Q: This site on CcdB, a toxin from Burkholderiales, offers a binder little to grip: alanines, a glycine and a proline, bordered by leucines and charged side chains. How can a nanobody suit both the small nonpolar groups and the charges around them? Here are the sequences, each numbered sequentially rather than by an antibody scheme.

Target: MARFDVYRHPDTALRKLTPYLLDVQNNFIDRVASRVVIPLRHAAAFGPRMRDLNPLFDIAGEDVVLDSAALAAFPAAGLKQPVASLLTHRDDIVVALDTLFGSY

Starting nanobody: EVQLVESGGGLVQPGGSLTLSCAASGFTFSDYAMAWYRQAPGKKRELVAGIRKSGDTYYMDSVKGRFTISRDNAKNSVYLQMNSLRAEDTAVYYCATLAPVRGDKLFVWGQGTLVTVSS

Structure prediction before any mutation:
Amino acid sequence: MARFDVYRHPDTALRKLTPYLLDVQNNFIDRVASRVVIPLRHAAAFGPRMRDLNPLFDIAGEDVVLDSAALAAFPAAGLKQPVASLLTHRDDIVVALDTLFGSY
Amino acid sequence: EVQLVESGGGLVQPGGSLTLSCAASGFTFSDYAMAWYRQAPGKKRELVAGIRKSGDTYYMDSVKGRFTISRDNAKNSVYLQMNSLRAEDTAVYYCATLAPVRGDKLFVWGQGTLVTVSS
């Protein structure tokens, strides 16, 4: 598992609105049992977005939105077999985190 | 240029049924997911149901089992079949999408159609 890896949401009931989780934890922080993840929501279900806080991505042909304000710790053991990576979108994700936390 | 026009709202008794329609224009309809939202008086707009471009559907718990969303790509239309209507379903209903606007993707709504559930 690596920062910016994308996982299918392990809870199939939650996939209806939240198909994926994005790992945003620094790769050097690997001694804890959890990873900080941000939900990726189906864009039409998310609704109006803030451009800097909620960047838009295409994953498997679907528009998904980074719901940055809903970041959470997730058990690392539940994050298996990434289906994609958003490493190429690193700058947009970093802008979203800076927007969320401010003053950077 | 992007337009979503809802129709089919009206007054209906509790337990009744109603079908809403949304005609879309100004974009390639089949490339976009569609959703229905509603706004009751004094409340925020809330998601009701959605349909992906694949045809996969999803529903909020408050309407699951009573409402059915569908799409007809040949007619550029999305529908909401509402059954077993309750007073709490009274709202203005909007169809919505993340649509292409001037080289960007923006969330857009129609003007809405009023559904009133009253005995």

A: We can compare mutants one at a time with the running best, initially the starting nanobody. All structures and effects here are predictions from a structural model, plausible but not checked by experiment.

Q: What does Y58L do in the binder's CDR2?

A: Y58 rests against target K16, L17 and A45. With leucine, predicted affinity decreases sharply. The mutant has no reliable bound arrangement, which suggests that leucine cannot cover this patch as a flat ring does.

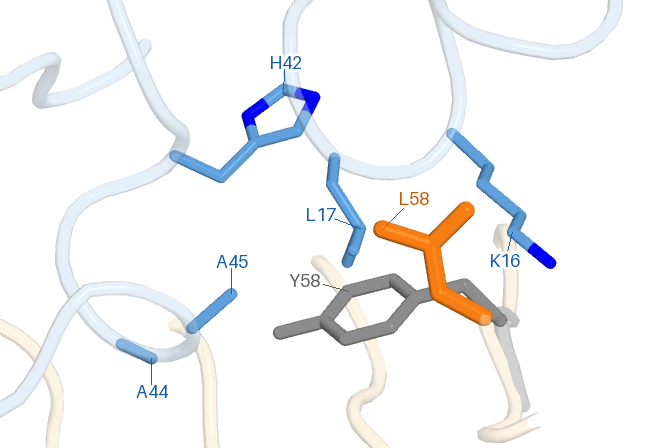
Y58L is laid onto the earlier pose near target K16, L17 and A45, with the old side chain gray, the new one orange and target residues blue. Throughout, dashed lines are the polar contacts of just the one model drawn; the description keeps to bonds found in a majority of the models.

Q: And A35E, in CDR1?

A: The binder's A35 sits against target A44. This replacement is predicted to be very damaging, and the model cannot place the mutant with confidence. Glutamate probably forces both bulk and charge into a tight nonpolar contact.

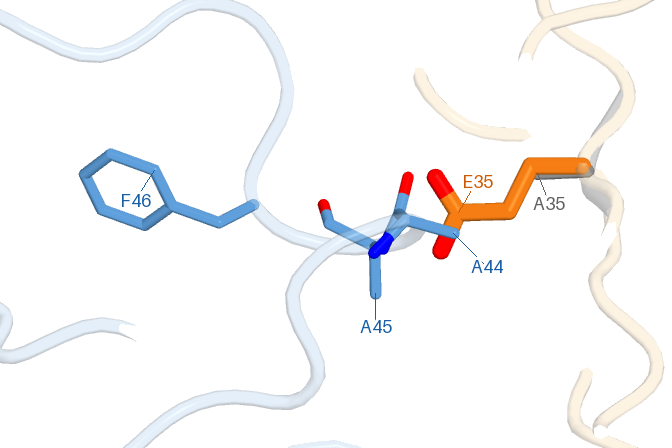
A35E is laid onto the earlier pose beside target A44, A45 and F46.

Q: How does Y58V compare with the running best?

A: It removes the ring lying on target K16, L17 and A45, and is far inferior by the score. No convincing complex emerges. Short, branched valine likely cannot reach across those residues.

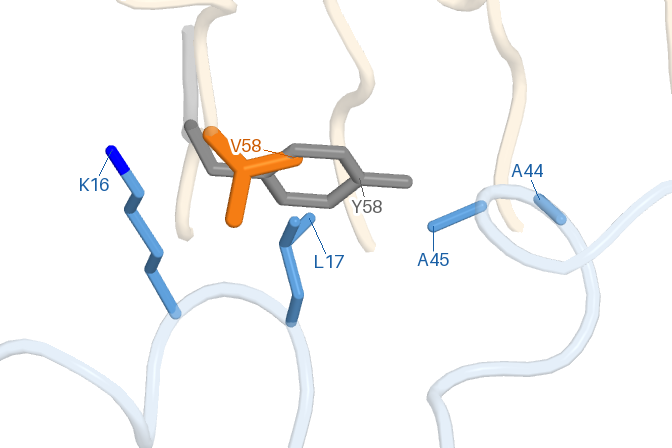
Y58V is overlaid on the earlier pose with target K16, L17, A44 and A45.

Q: What about L106E in CDR3?

A: The binder's L106 has no consistent contact with the target. Predicted binding is improved, and this mutant becomes the running best. E106 only grazes target R51, so direct contact explains little, though attraction between the opposite charges may contribute.

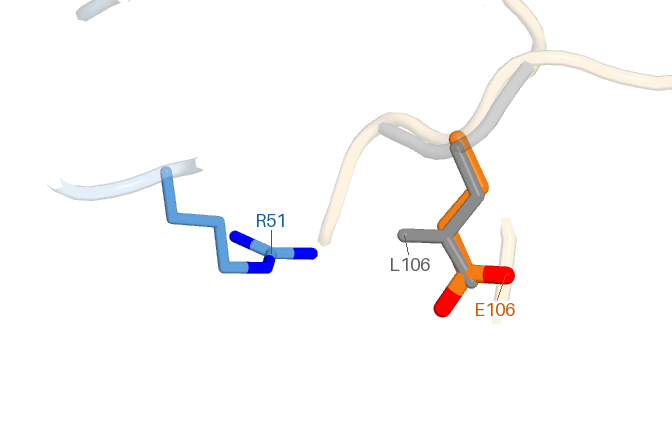
L106E is shown with target R51.

Q: What happens with S54I in CDR2?

A: The binder's S54 just brushes target E62. Predicted binding is essentially unchanged, so serine stays. Isoleucine touches E62 just as lightly, while binder R52 gains a salt bridge to that glutamate and loses its hydrogen bond to target H42. Those changes may offset each other.

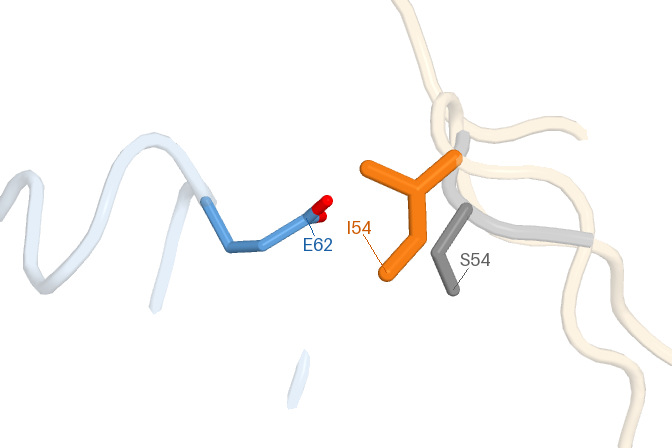
S54I appears beside target E62.

Q: How does F107L fare in CDR3?

A: The binder's F107 lies over target A44, G47 and P48. Leucine is expected to hurt badly, and leaves the binding geometry uncertain. Glycine exposes the backbone and proline presents a ring, a surface that plausibly suits an aromatic face better than a branched chain.

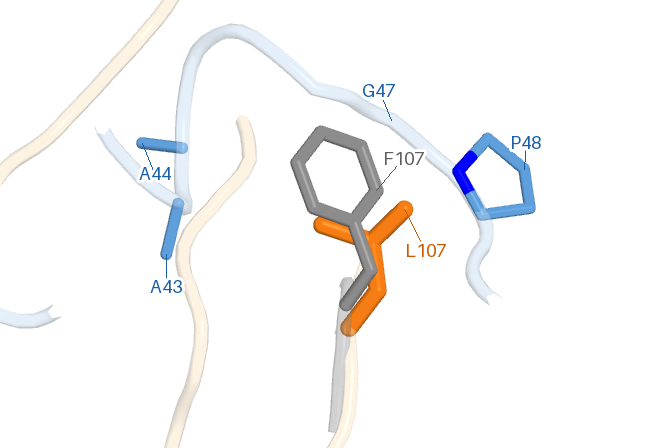
F107L is drawn with target A43, A44, G47 and P48.

Q: What is predicted for K105V, in the same loop?

A: The binder's K105 leans on target L56 and D63 and forms a salt bridge with D63. Predicted binding is greatly reduced, with no dependable placement of the mutant. Valine keeps some nonpolar character, but presumably lacks the reach and positive charge that serve this spot.

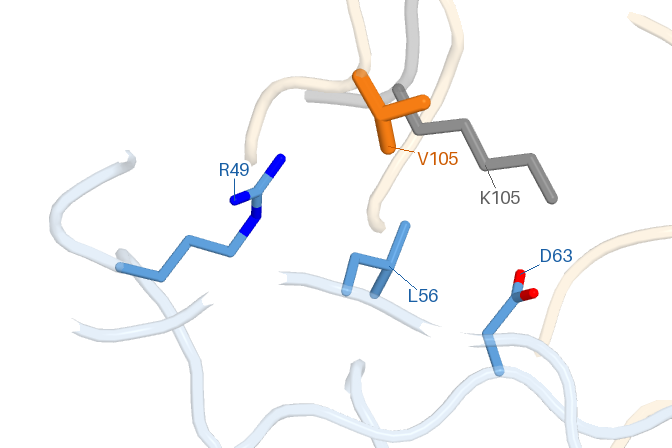
K105V is shown near target R49, L56 and D63.

Q: And L98Y, also in CDR3?

A: The binder's L98 touches target A43, L56 and D63. Predicted affinity increases, so Y98 joins E106 in the running best. Tyrosine keeps A43 and L56, gives up D63, and lies against target G47 and R49, hydrogen bonding to their backbone. Elsewhere, binder K53 settles against target G61, and E106 forms a salt bridge with target R51. The likely advantage is a ring that fills space while carrying a hydroxyl to exposed backbone.

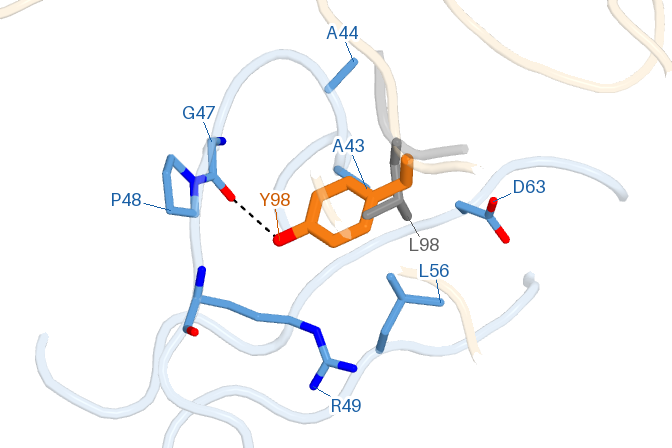
L98Y is shown among target A43, G47, R49, L56 and D63.

Q: What does Y58F do?

A: It takes the hydroxyl off the binder ring that meets target K16, L17 and A45. This is predicted to be tolerated, with no clear gain, so tyrosine stays. F58 keeps those contacts and adds target H42, while binder K64 no longer sits near the like charge of target K16. Set beside leucine and valine, this suggests that the ring matters and the hydroxyl is dispensable.

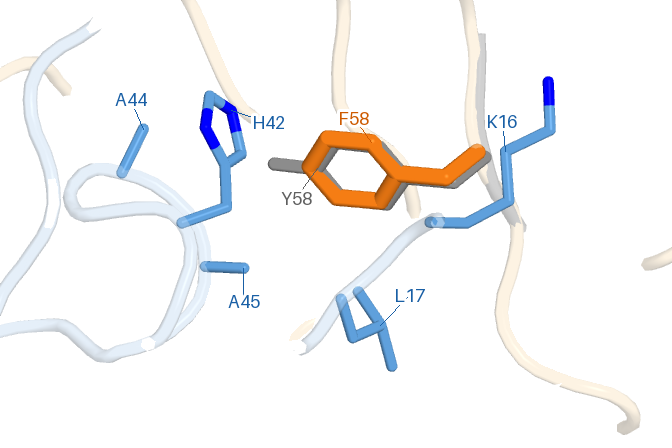
Y58F appears with target K16, L17, H42 and A45.

Q: How about A35F?

A: Phenylalanine replaces the binder methyl group facing target A44. By the score, the mutant is far inferior, and it finds no trustworthy fit. Since this side chain is uncharged, bulk alone seems enough to disrupt the contact.

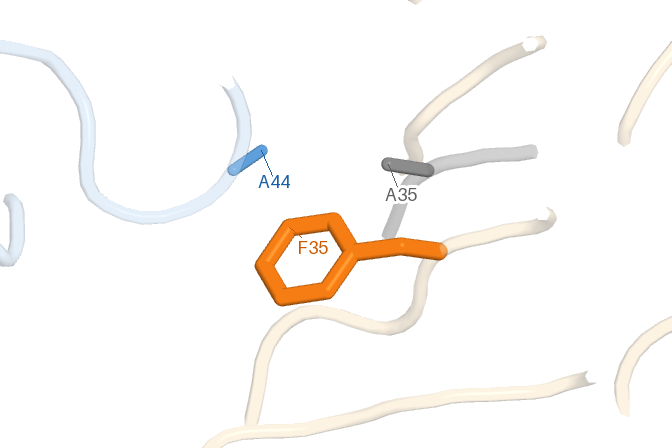
A35F is drawn beside target A44.

Q: What comes of D104E in CDR3?

A: The binder's D104 makes a salt bridge with target R51. Predicted affinity stays about level, and aspartate is retained. Glutamate makes the same bridge, so the pairing apparently accommodates either length of acid.

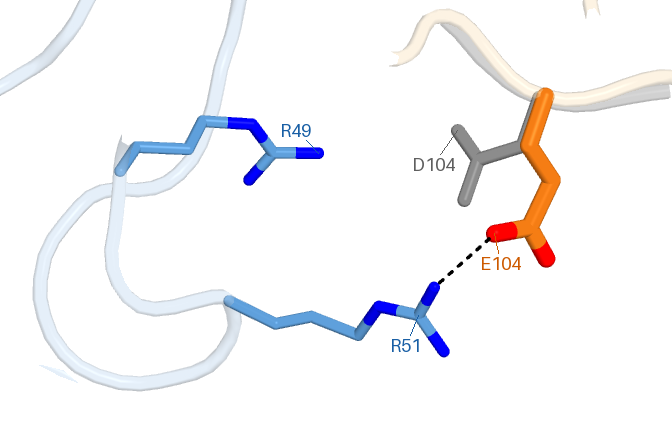
D104E is shown with target R49 and R51.

Q: And S54R?

A: The binder's serine makes only glancing contact with target E62. The mutant is neither superior nor inferior by the score, and is not carried forward. R54 hydrogen bonds to the backbone of target A60, while binder R52 loses its bond to the backbone of target K16. With isoleucine also tolerated, position 54 looks peripheral.

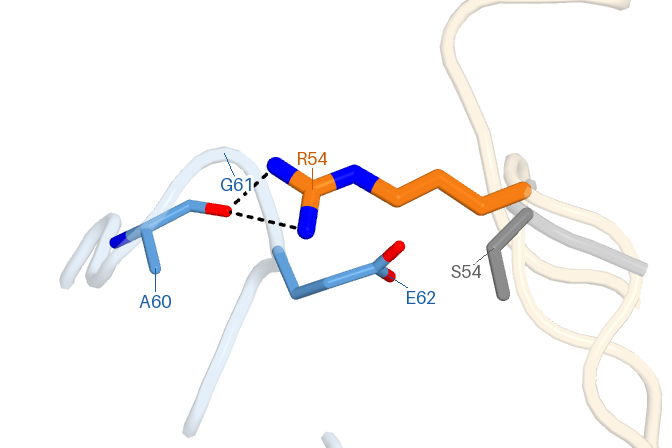
S54R appears alongside target A60, G61 and E62.

Q: What happens with Y98K?

A: The binder's Y98 contacts target A43, G47, R49 and L56, with hydrogen bonds to the backbone of G47 and R49. Predicted affinity decreases steeply, and no bound arrangement is well supported. Lysine probably lacks the nonpolar bulk that leucine and tyrosine supply, and its charge may be unwelcome near R49.

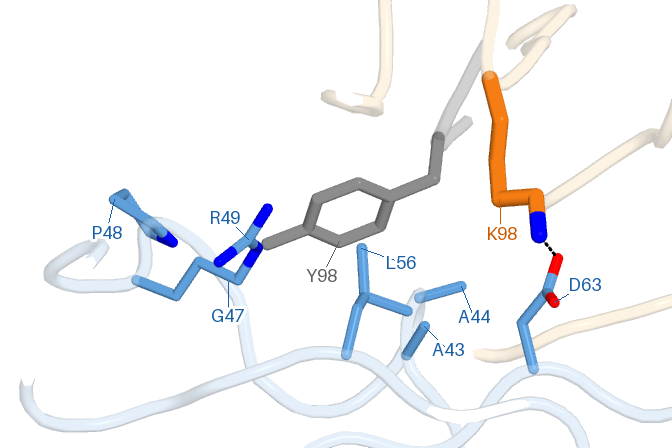
Y98K is drawn among target A43, G47, R49, L56 and D63.

Q: Where does A35M rank?

A: It lengthens the binder side chain resting on target A44, and is expected to hurt, though less severely than glutamate or phenylalanine. M35 touches target A44 and A45, and binder Y98 also reaches A44. However, binder Y37 loses its hydrogen bond to the backbone of target G47, and binder R52 comes off target E62. Flexible methionine may squeeze in at its neighbors' expense.

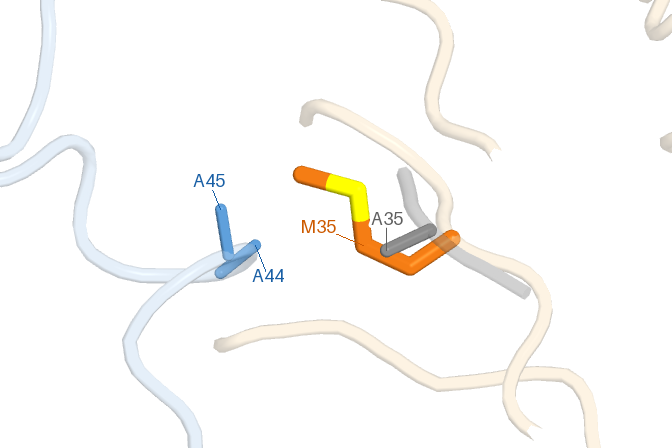
A35M is shown against target A44 and A45.

Q: What about A33R, nearby in CDR1?

A: The binder's A33 has only a faint contact with target A44. Arginine is predicted to be highly damaging, and the model gives no credible complex. Its size or its charge could be responsible, and this one replacement cannot separate them.

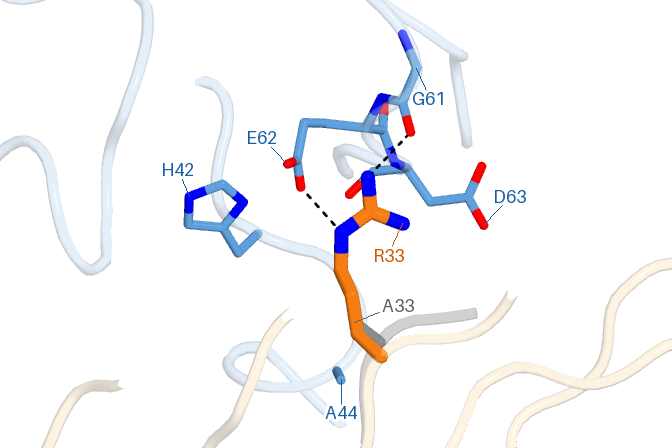
A33R appears with target H42, A44, G61, E62 and D63.

Q: How does F107V turn out?

A: It removes the binder ring covering target A44, G47 and P48, and predicted binding is strongly reduced. The nanobody shifts, leaving V107 without a steady partner. Binder R52, K53 and M60 also lose their packing against target E62, G61 and L17, respectively. The ring may therefore help orient the whole interface.

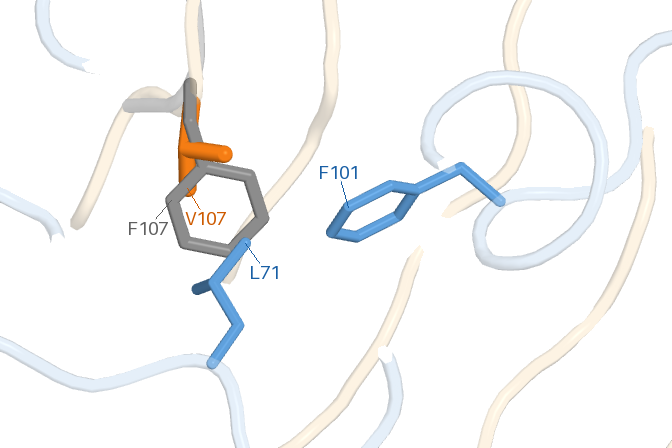
F107V is shown with target L71 and F101, with the old binder laid onto the new pose.

Q: And F107S?

A: Here a small polar group replaces the ring on target A44, G47 and P48. The mutant is much inferior by the score, and its position on the target is unresolved. As with leucine and valine, the missing aromatic surface is the likely cause.

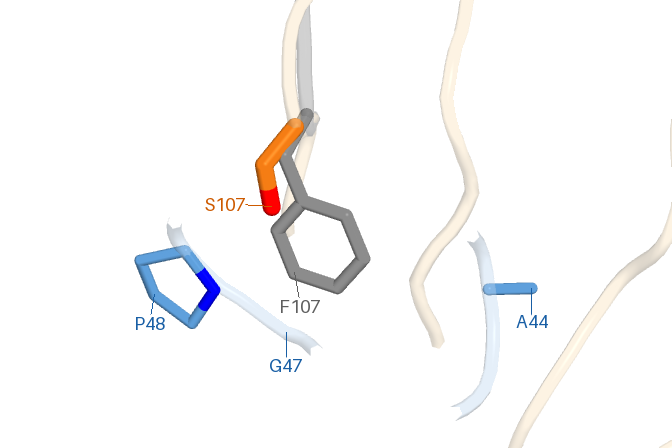
F107S is drawn near target A44, G47 and P48.

Q: What is the prediction for Y58R?

A: Arginine takes the place of the binder tyrosine against target K16, L17 and A45. It is expected to hurt greatly, and no reliable binding mode appears. Losing the aromatic ring may be sufficient, with repulsion from K16 a possible added cost.

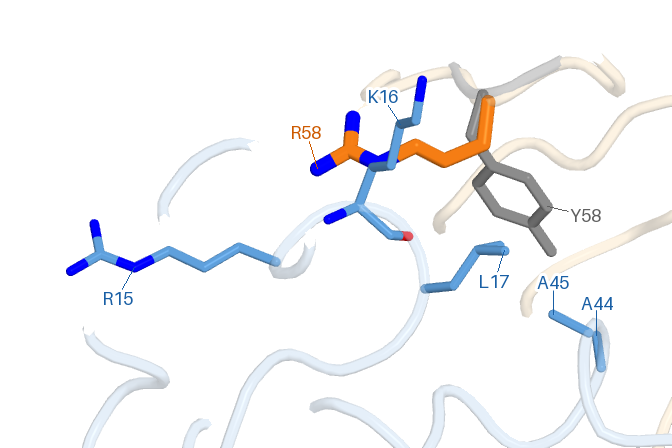
Y58R is laid onto the earlier pose beside target R15, K16, L17 and A45.

Q: What does K105H do?

A: The binder's K105 lies along target L56 and pairs with target D63. Predicted affinity decreases markedly. H105 still touches L56 and makes a backbone hydrogen bond to target R49, which also gains a salt bridge from binder D104. But the D63 bridge is gone, binder Y98 leaves L56, and binder M60 leaves target L17. Together with valine, this points to a need for lysine's length and charge, since histidine is shorter and mostly neutral.

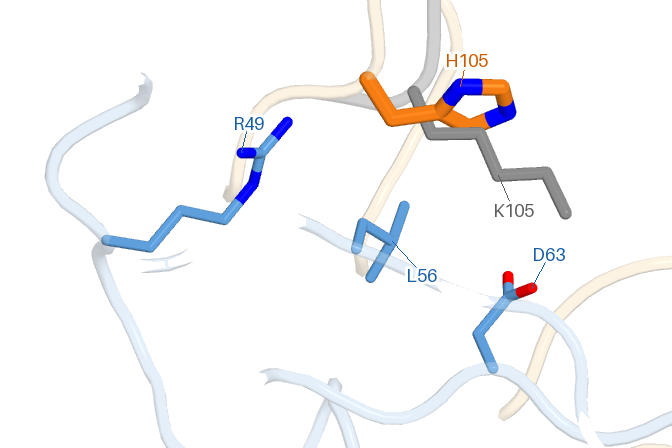
K105H is shown with target R49, L56 and D63.

Q: Which design is best overall?

A: The one carrying L106E and L98Y. It is far superior to the start by the score, and its interface is predicted with confidence.

Its sequence is: EVQLVESGGGLVQPGGSLTLSCAASGFTFSDYAMAWYRQAPGKKRELVAGIRKSGDTYYMDSVKGRFTISRDNAKNSVYLQMNSLRAEDTAVYYCATYAPVRGDKEFVWGQGTLVTVSS

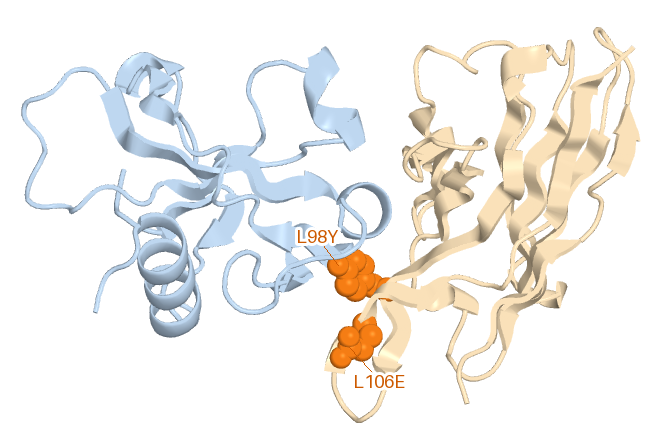
The whole final complex has the target in pale blue and the binder in pale orange, with the changed side chains, Y98 and E106, as orange spheres.

Q: So what does this target want from a binder?

A: The predictions favor aromatic side chains around the target's stretch from A43 to R49. On the binder, that means phenylalanine at 107, tyrosine or phenylalanine at 58, and tyrosine at 98, where it can bond to backbone. Framework Y37 also bonds to that backbone, while binder L47, M60 and W109 touch target A45, L17 and P48, respectively, and binder R52 and K53 add hydrogen bonds. No mutant tests those supporting positions.

Around this core, the predictions favor complementary charges: binder K105 facing target D63, and acids at binder 104 and 106 facing target R51, with either acid serving at 104. Binder position 54 accepts quite different side chains. They disfavor enlarging the binder's alanine at 35, putting arginine at 33 or lysine at 98, removing the rings at 58 or 107, and giving up the salt bridge at 105.